# Antibody replacements against cerato-platanin

The target is cerato-platanin from Agaricales: MKFALFTKLALLTSATGVLGTTVAYDRAYDDRSAPLTSVACSDGPHGLIVRGYRTFGSLPNFPFIGGAEAVEGYDSANCGSCWNITYTNPAGRNKTISMLAVDGTTRGFVLGLRAADILTGGQAVHLGRVNATAKRVAVSLCRL

The starting antibody Fv, numbered sequentially along each chain: VH: QVQLQQSDAELVKPGASVKISCKASGYTNTFLPIHWAKQKPEQGLEWIGYIIINNGSTKYNEKFKGKATLTADKSSSTAYMQLNSLTSEDSAVYFCKRHFDPHWGQGTTLTVSS VL: DIQMTQSPASLSVSVGETVTITCRASENIDGPLAWYQQKQGKSPQLLVYAADNLADGVPSRFSGSGSGTQYSLKINSLQSEDFGSYYCQHLSPMPFTFGGGTRLEIK

Modelled complex:
């Protein structure tokens, strides 16, 4: 199901539209030369190849790209969606990044290691998977 | 290098079911589809549907709903297609294919004969 | 369903010639179009994706083009290994239908 639909339902059941999630990392998303043919948001009408992009590095939001559970498969309507992801460290300090969804994942979000370290203050490898909050935002925040 | 290895040819009687496998080696954790296609001798290709191995999500050509059932085992990176209520019209070579992989599976010949 | 009309159905040509195969869609395609080559007794292989992108390992003598309802595969300076059957397929909307095929025979 699309997060956009859940965002509308969250306005009826939650005042913020900000939902709990997790974030993991995968170094595959750090590879600026990786082709968009390697991800779910590829050559379909909702994909990124039809918008003229060919590689991860060609995306304006690189390295802040990755997988989102909302992208349920090939050419999902949620391809190219933008997500503000907020991590709160043990000291209570918040860090937010904007991730462009280019791929799916089975749970939460997956960032490249570069973006995950920016989110976690260099702790991504140590932590593995972190609790976070996420909110779908305008695609202009992912420079698309 | 990614390879798709399909199960061996099958000879079955009308009314039976068969389950064809497609093992994807060297490729994991992708949300690109594994497609299935049918080719009868001396005829063209028909798209049956696809499955995303990592989450089990499927899409079908309406022509094949009820005929074909697509499943997957994520731990073995294997996609399966079950064909039900077989008739002679189901005799064909069946291929699996990863969306952008230049090489398809080698094909599985199904012969439905009384 | 979108019907893909492929022409010619067959073609006999000499090595070194330039060949163009066409696919016409019954409606505007809002997604990618792929081209495949199938040699006799073998599985198809992807040549072109998203209308005009060569798949890895495909020689540059192949090129795809087109948009809307009209798509073409061009083979410059035909080689003996290029004989076989060629199919187009659109990949949105579903169902993802194939063209009827073009049999390319080399004299």
């Amino acid at each position: 199901m699309k997060f956009a639909l859940f965002t509308k339902l969250a306005l009826l059941t939650s005042a913020t539209g900000v939902l709990g999630t997790t974030v993991a990392y995968d170094r595959a998303y750090d590879d600026r030369s990786a082709p968009l043919t390697s991800v779910a948001c590829s050559d379909g009408p909702h994909g990124l190849i039809v918008r003229g992009y060919r590689t991860f590095g060609s995306l304006p939001n690189f390295p802040f790209i990755g997988g989102a559970e909302a992208v349920e498969g090939y050419d999902s309507a949620n391809c190219g969606s933008c997500w503000n992801i907020t991590y709160t460290n043990p000291a209570g300090r918040n860090k937010t990044i904007s991730m462009l969804a280019v791929d799916g994942t089975t749970r939460g979000f997956v960032l490249g290691l570069r973006a995950a370290d920016i989110l976690t203050g260099g702790q991504a490898v140590h932590l593995g998977r972190v609790n976070a909050t996420a909110k779908r935002v305008a695609v202009s925040l992912c420079r698309l | 290098q990614v390879q798709l290895q399909q199960s061996d040819a099958e000879l079955v009687k009308p009314g039976a079911s068969v389950k064809i496998s497609c093992k994807a080696s060297g490729y994991t954790n992708t949300f690109l589809p594994i497609h299935w296609a049918k080719q009868k001798p001396e005829q063209g290709l028909e798209w049956i549907g696809y499955i995303i191995i990592n989450n089990g999500s499927t899409k079908y050509n309406e022509k094949f709903k009820g005929k074909a059932t697509l499943t997957a085992d994520k731990s073995s990176s294997t996609a399966y297609m079950q064909l039900n209520s077989l008739t002679s019209e189901d005799s064909a070579v069946y291929f699996c294919k990863r969306h952008f992989d230049p090489h398809w599976g080698q094909g599985t010949t199904l012969t439905v004969s009384s | 369903d979108i019907q893909m009309t492929q022409s010619p159905a067959s073609l006999s040509v000499s090595v070194g010639e330039t060949v163009t195969i066409t696919c016409r869609a019954s409606e505007n395609i809002d997604g990618p179009l792929a081209w495949y080559q199938q040699k006799q007794g073998k599985s198809p292989q992807l040549l072109v994706y998203a209308a005009d992108n060569l798949a890895d390992g495909v020689p540059s003598r192949f090129s795809g083009s087109g948009s809307g309802t009209q798509y073409s595969l061009k083979i410059n300076s035909l080689q003996s290994e290029d004989f076989g059957s060629y199919y187009c397929q659109h990949l949105s909307p579903m169902p993802f239908t194939f063209g009827g095929g073009t049999r390319l025979e080399i004299k």

Every structure and binding effect described here is predicted by computation, not measured.

## Heavy L to F at position 32, Y to W at position 50; light L to G at position 91

This variant scores far below the starting design, which remains the incumbent. In CDR-H1, L32 rests against target S38 and V39, while the larger F also reaches T37, A40 and Y74. Heavy W50 and light G91, however, lose their predecessors' contact with target Y74, which may outweigh that gain.

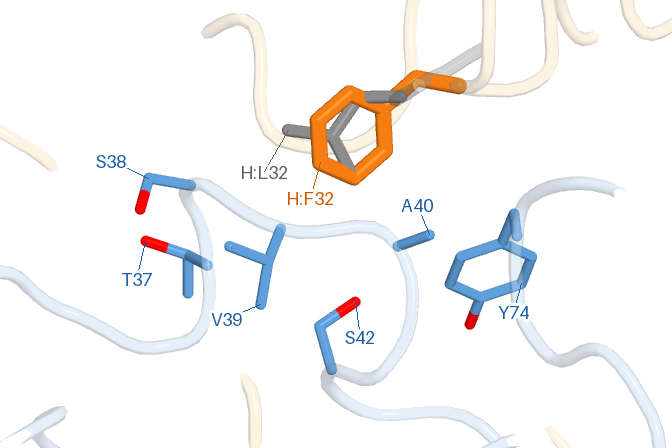
Heavy L to F at position 32 near target S38, V39 and Y74, with the old side chain gray, the new orange and target residues blue. Only one of the repeated predictions is pictured each time, with dashes for its possible hydrogen bonds; some don't hold up in repeat predictions, and the text doesn't count them.

## Heavy L to Y at position 32; light D to E at position 52

The pair is computed to be highly unfavorable. Light D52 only grazes target R54, and E keeps its charge, so the bulky heavy Y32 is the likelier cause. No reliable complex emerges to confirm this.

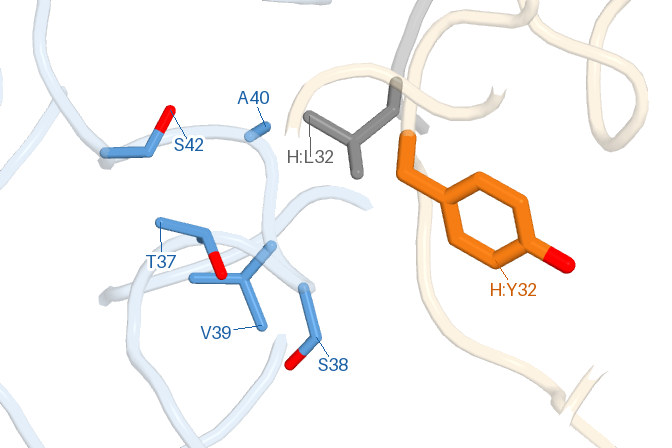
Heavy L to Y at position 32 near target S38 and V39.

## Heavy F to L at position 100, P to R at position 102

Expected to be a stronger binder, this variant becomes the incumbent. In CDR-H3, L100 keeps the ring's contacts with target T37 and D43 but releases S42. Position 102 makes no lasting contact either way.

Elsewhere, heavy N29 gains hydrogen bonds to target D103 and the S38 backbone, and heavy N54 to target T106, while heavy H99 loses its bond to target Y74. The antibody may be settling differently, though neither replacement can be credited alone.

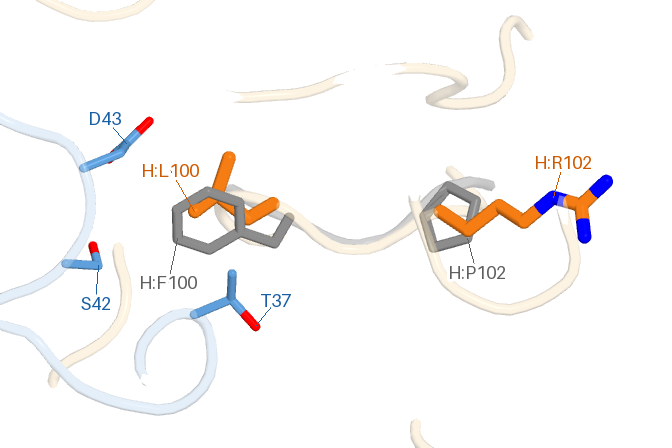
Heavy F to L at position 100 and P to R at position 102, with target T37, S42 and D43.

## Heavy F to M at position 31, L to V at position 100; light S to N at position 92

The result scores below the incumbent. Heavy F31 lies against target G104 and T105, but M reaches only G104. The shorter heavy V100 keeps target T37 and loses D43. Light position 92 still meets target P45, so thinner heavy-chain packing is a plausible explanation.

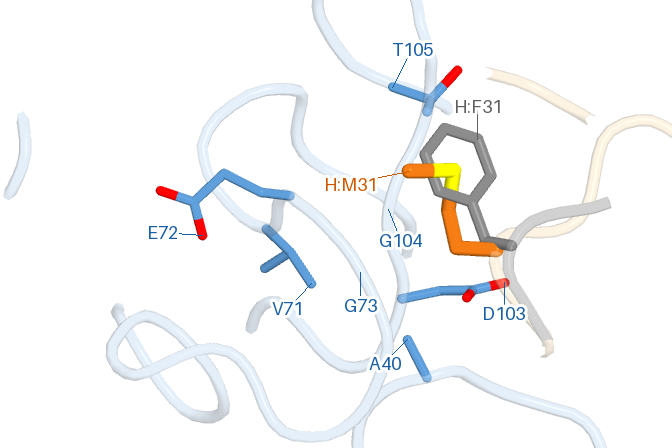
Heavy F to M at position 31 near target G104 and T105.

## Heavy N to K at position 29, F to L at position 31; light D to I at position 30

A weaker binder is expected. Heavy K29 forfeits the amide's hydrogen bonds to target S38 and D103 and merely brushes D26, and the bond from heavy N54 to target T106 also disappears. Heavy L31 preserves the ring's contacts, while light I30 gives up only a faint touch on target P45. The lost hydrogen bonds probably matter.

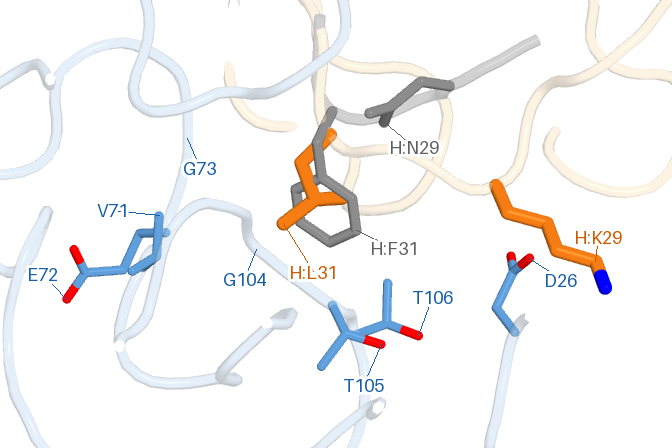
Heavy N to K at position 29 and F to L at position 31, with target D26, G104 and T105.

## Light P to I at position 32, N to I at position 53, F to H at position 96

This combination scores level with the incumbent and is not kept. In CDR-L1, I32 extends contact from target D43 to G44 and P45. In CDR-L2, I53 trades a hydrogen bond to target R54 for packing, and light H96 loses a marginal contact with target Y74. Gains and losses may cancel.

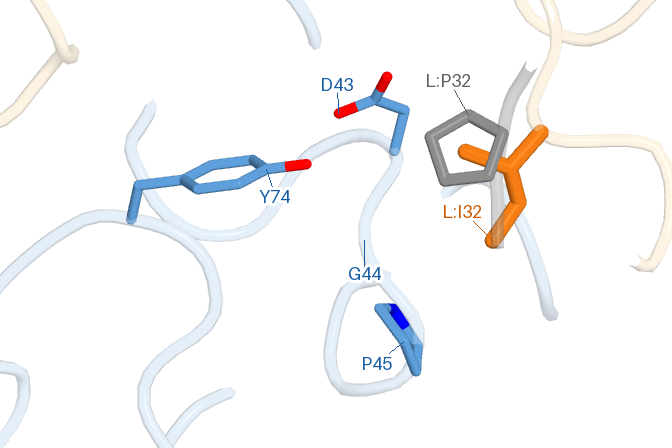
Light P to I at position 32 near target D43, G44 and P45.

## Light D to Q at position 30, P to T at position 32, N to D at position 53

These replacements are computed to be unfavorable. Light D53 exchanges the hydrogen bond to target R54 for packing and a salt bridge, but light T32 shifts from target D43 to G44, and light Q30 only skims target P45 and V50. Charges pay a price for shedding water, so a salt bridge need not help.

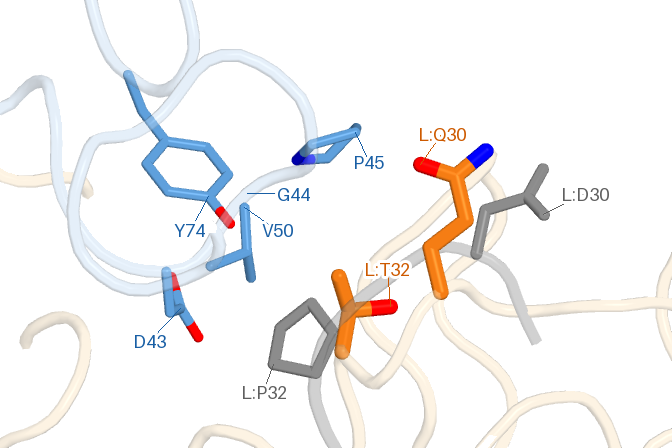
Light D to Q at position 30 and P to T at position 32, with target D43, G44, P45 and V50.

## Heavy Y to E at position 50; light N to F at position 53, S to T at position 92

The incumbent scores above this variant. Light F53 lies against target I49 and R54 without the former hydrogen bond, and light T92 still meets target P45. Heavy E50 loses a faint contact with target Y74, although heavy H99 regains its bond there. These mixed changes identify no clear cause.

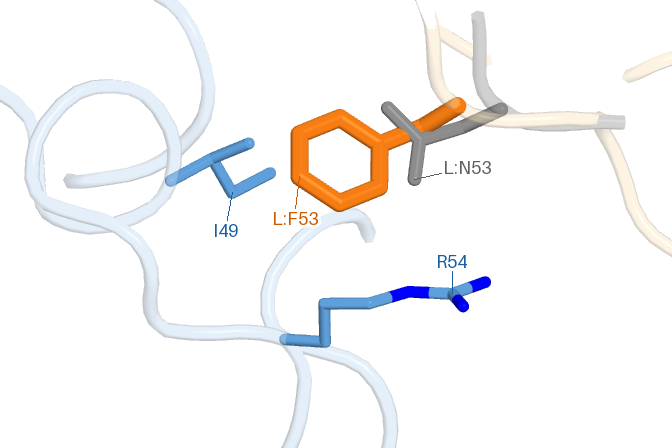
Light N to F at position 53 beside target I49 and R54.

## Heavy N to Q at position 54, L to Q at position 100; light S to M at position 92

This design is expected to bind more weakly. Heavy Q54 touches target T106 without the earlier hydrogen bond, and light M92 reaches target D75 as well as P45. Heavy Q100 stays on target T37 but swaps packing on D43 for a hydrogen bond, perhaps a poor trade for leucine's nonpolar surface.

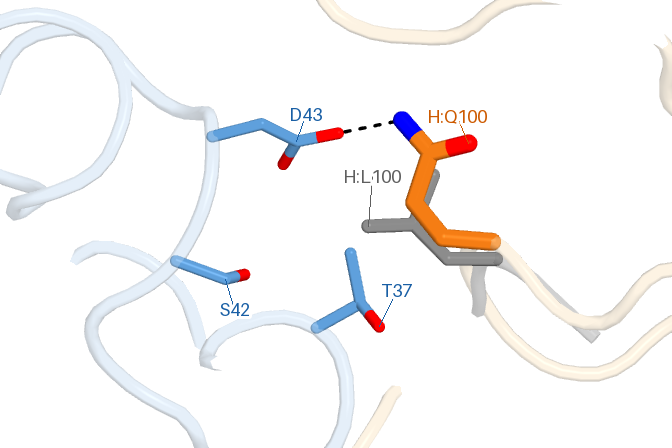
Heavy L to Q at position 100 near target T37 and D43.

## Heavy N to W at position 29, P to L at position 33, H to W at position 99

The variant scores far below the incumbent, with no dependable binding arrangement. It removes N29's hydrogen bonds, P33's packing on target Y74, and H99, which touches that same tyrosine and bonds to target D43. Larger side chains may not fit these sites.

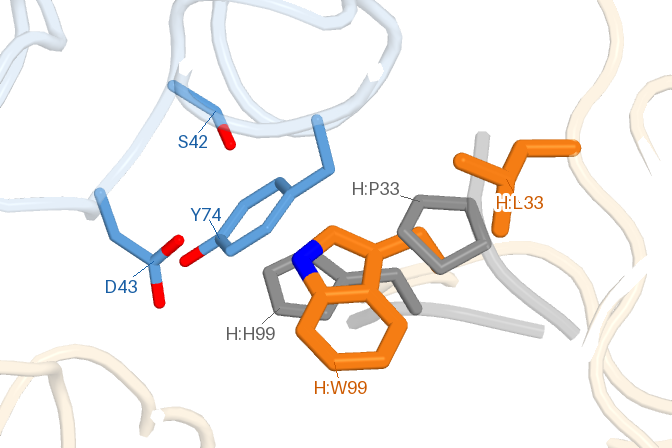
Heavy P to L at position 33 and H to W at position 99, with target D43 and Y74.

## Heavy L to M at position 100; light N to D at position 53

Together these are computed to be unfavorable. Heavy M100 touches target T37 and D43 just as leucine does, and light D53 again forms a salt bridge with target R54. The contacts do not explain the decline, though methionine's flexibility or aspartate's loss of water could contribute.

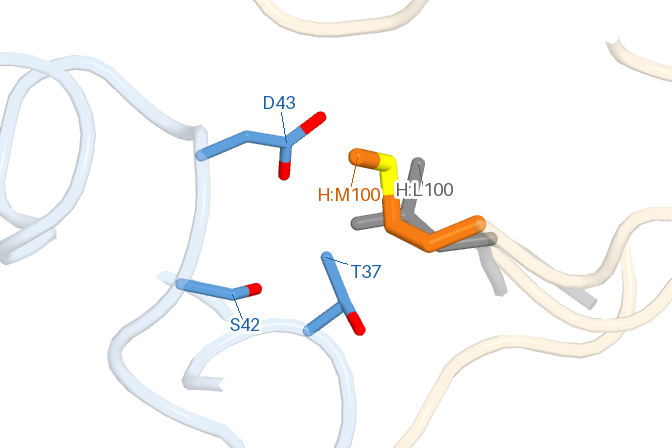
Heavy L to M at position 100 near target T37 and D43.

## Heavy F to D at position 31, L to V at position 32; light F to D at position 96

A much weaker binder is expected. Heavy D31 loses target T105 and brings a negative charge close to target D103, where repulsion is likely. Heavy V32 keeps target V39 but not S38, and light D96 no longer grazes target Y74. Heavy H99 bonds to that tyrosine again, without rescuing the variant.

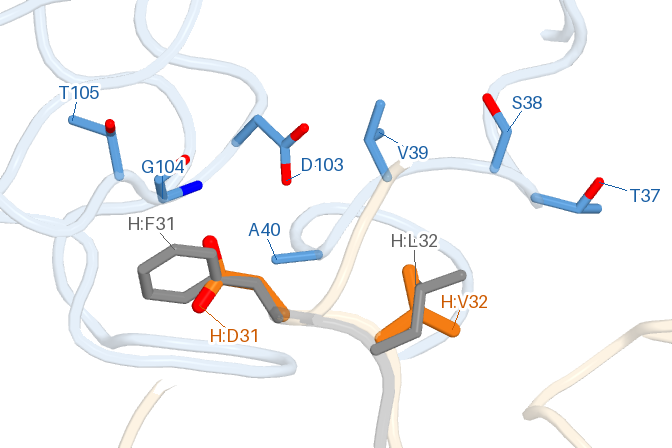
Heavy F to D at position 31 and L to V at position 32, with target V39, D103 and G104.

## Heavy T to Y at position 30, I to M at position 52, N to A at position 54

This variant scores above the incumbent and replaces it. In CDR-H2, M52 rests on target G73 as isoleucine does, while A54 gives up the hydrogen bond to target T106, so that bond appears dispensable. Position 30 has no lasting contact before or after. The contacts leave the gain unexplained.

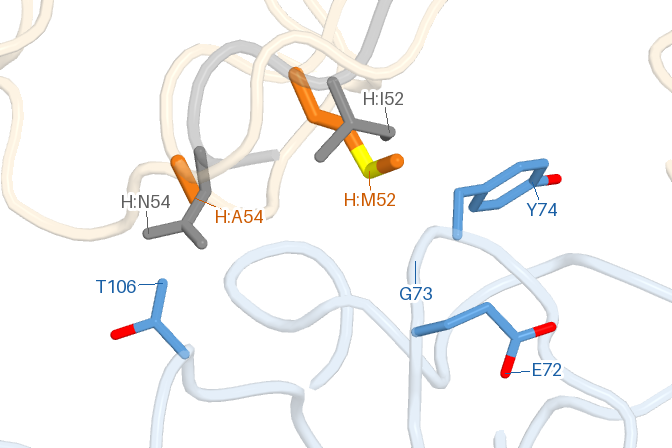
Heavy I to M at position 52 and N to A at position 54, with target G73 and T106.

## Heavy L to Q at position 32, P to K at position 33; light D to G at position 30

The set is computed to be strongly unfavorable, and its placement on the target is uncertain. Polar and charged side chains replace nonpolar ones that meet target S38, V39 and Y74. That probably costs more than losing light D30's faint contact with target P45.

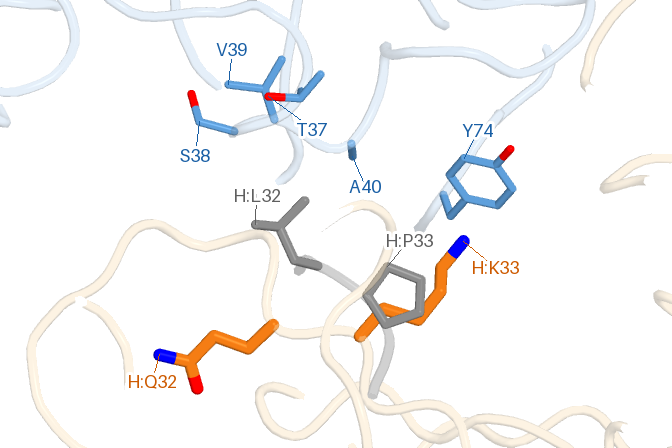
Heavy L to Q at position 32 and P to K at position 33, overlaid on the earlier design's pose near target S38, V39 and Y74.

## Heavy F to I at position 31; light Y to R at position 49, S to G at position 92

This design scores far below the incumbent and yields no trustworthy complex. Heavy F31 by now spans target E72 and G104 through T106, light framework Y49 covers target T37 and I49, and light S92 meets target P45. Losing the broad aromatic surfaces may be responsible.

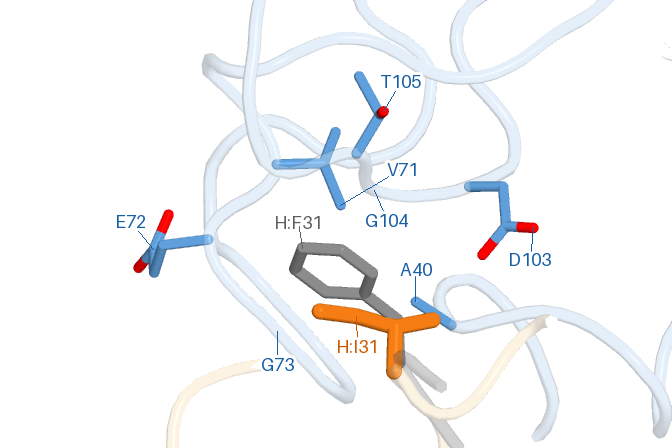
Heavy F to I at position 31 near target E72, G104 and T105.

## Light D to E at position 30, N to R at position 53, S to N at position 92

Predicted binding is essentially unchanged, so the incumbent stays. Light R53 bonds to the backbone of target I49 in place of R54, perhaps an even exchange. Light E30 and N92 preserve the existing contacts with target P45.

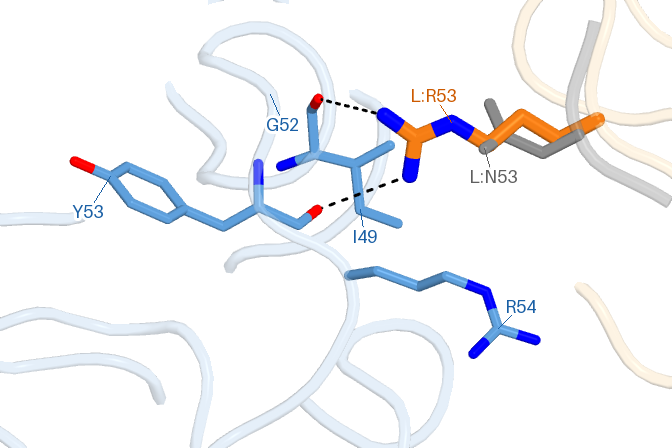
Light N to R at position 53 near target I49 and R54.

## Heavy L to V at position 32, G to D at position 56; light S to Y at position 92

A stronger binder is expected, and these replacements are kept. Heavy V32 retains target V39 while releasing S38, light Y92 rests on target P45, and heavy position 56 remains without lasting contact. Heavy H99 recovers its hydrogen bond to target Y74.

Tyrosine against proline may add useful packing, though no replacement is isolated. Valine's presence here suggests that its earlier poor showing owes more to the accompanying aspartates.

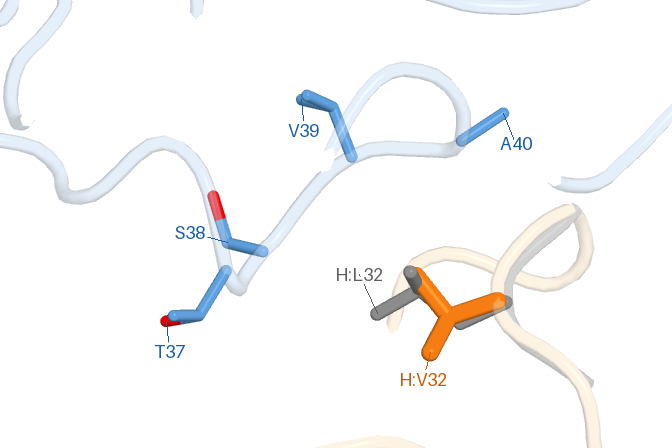
Heavy L to V at position 32 near target S38 and V39.

## The resulting design

The last incumbent is the best overall, scoring far above the start with a confidently predicted interface. It carries heavy Y30, V32, M52, A54, D56, L100 and R102, plus light Y92.

Its sequence: VH: QVQLQQSDAELVKPGASVKISCKASGYTNYFVPIHWAKQKPEQGLEWIGYIMIANDSTKYNEKFKGKATLTADKSSSTAYMQLNSLTSEDSAVYFCKRHLDRHWGQGTTLTVSS VL: DIQMTQSPASLSVSVGETVTITCRASENIDGPLAWYQQKQGKSPQLLVYAADNLADGVPSRFSGSGSGTQYSLKINSLQSEDFGSYYCQHLYPMPFTFGGGTRLEIK

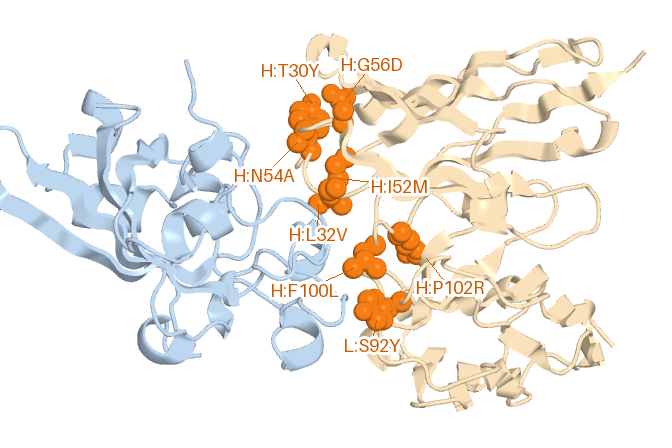
The final complex, with the target pale blue, the antibody pale orange and side chains that differ from the start as orange spheres.

## What this target wants

The predictions favor phenylalanine at heavy 31, covering target E72 and G104 through T106, and a compact nonpolar residue at heavy 32 against target V39. Heavy P33, Y50 and H99 gather around target Y74, heavy M52 meets target G73, and leucine suits heavy 100 beside target T37 and D43.

Neutral polar side chains supply the hydrogen bonds: heavy N29 to target S38 and D103, heavy N55 to the target E72 backbone, heavy H99 to target D43 and Y74, and light N53 to target R54. Light P32, Y49 and Y92 add packing on target D43 and G44, T37 and I49, and P45, respectively.

The predictions disfavor aromatic rings or glutamine at heavy 32, replacing heavy P33, and negative charge near target D103, and they show no reward for a salt bridge to target R54. Because every variant combines replacements, these preferences remain inferences.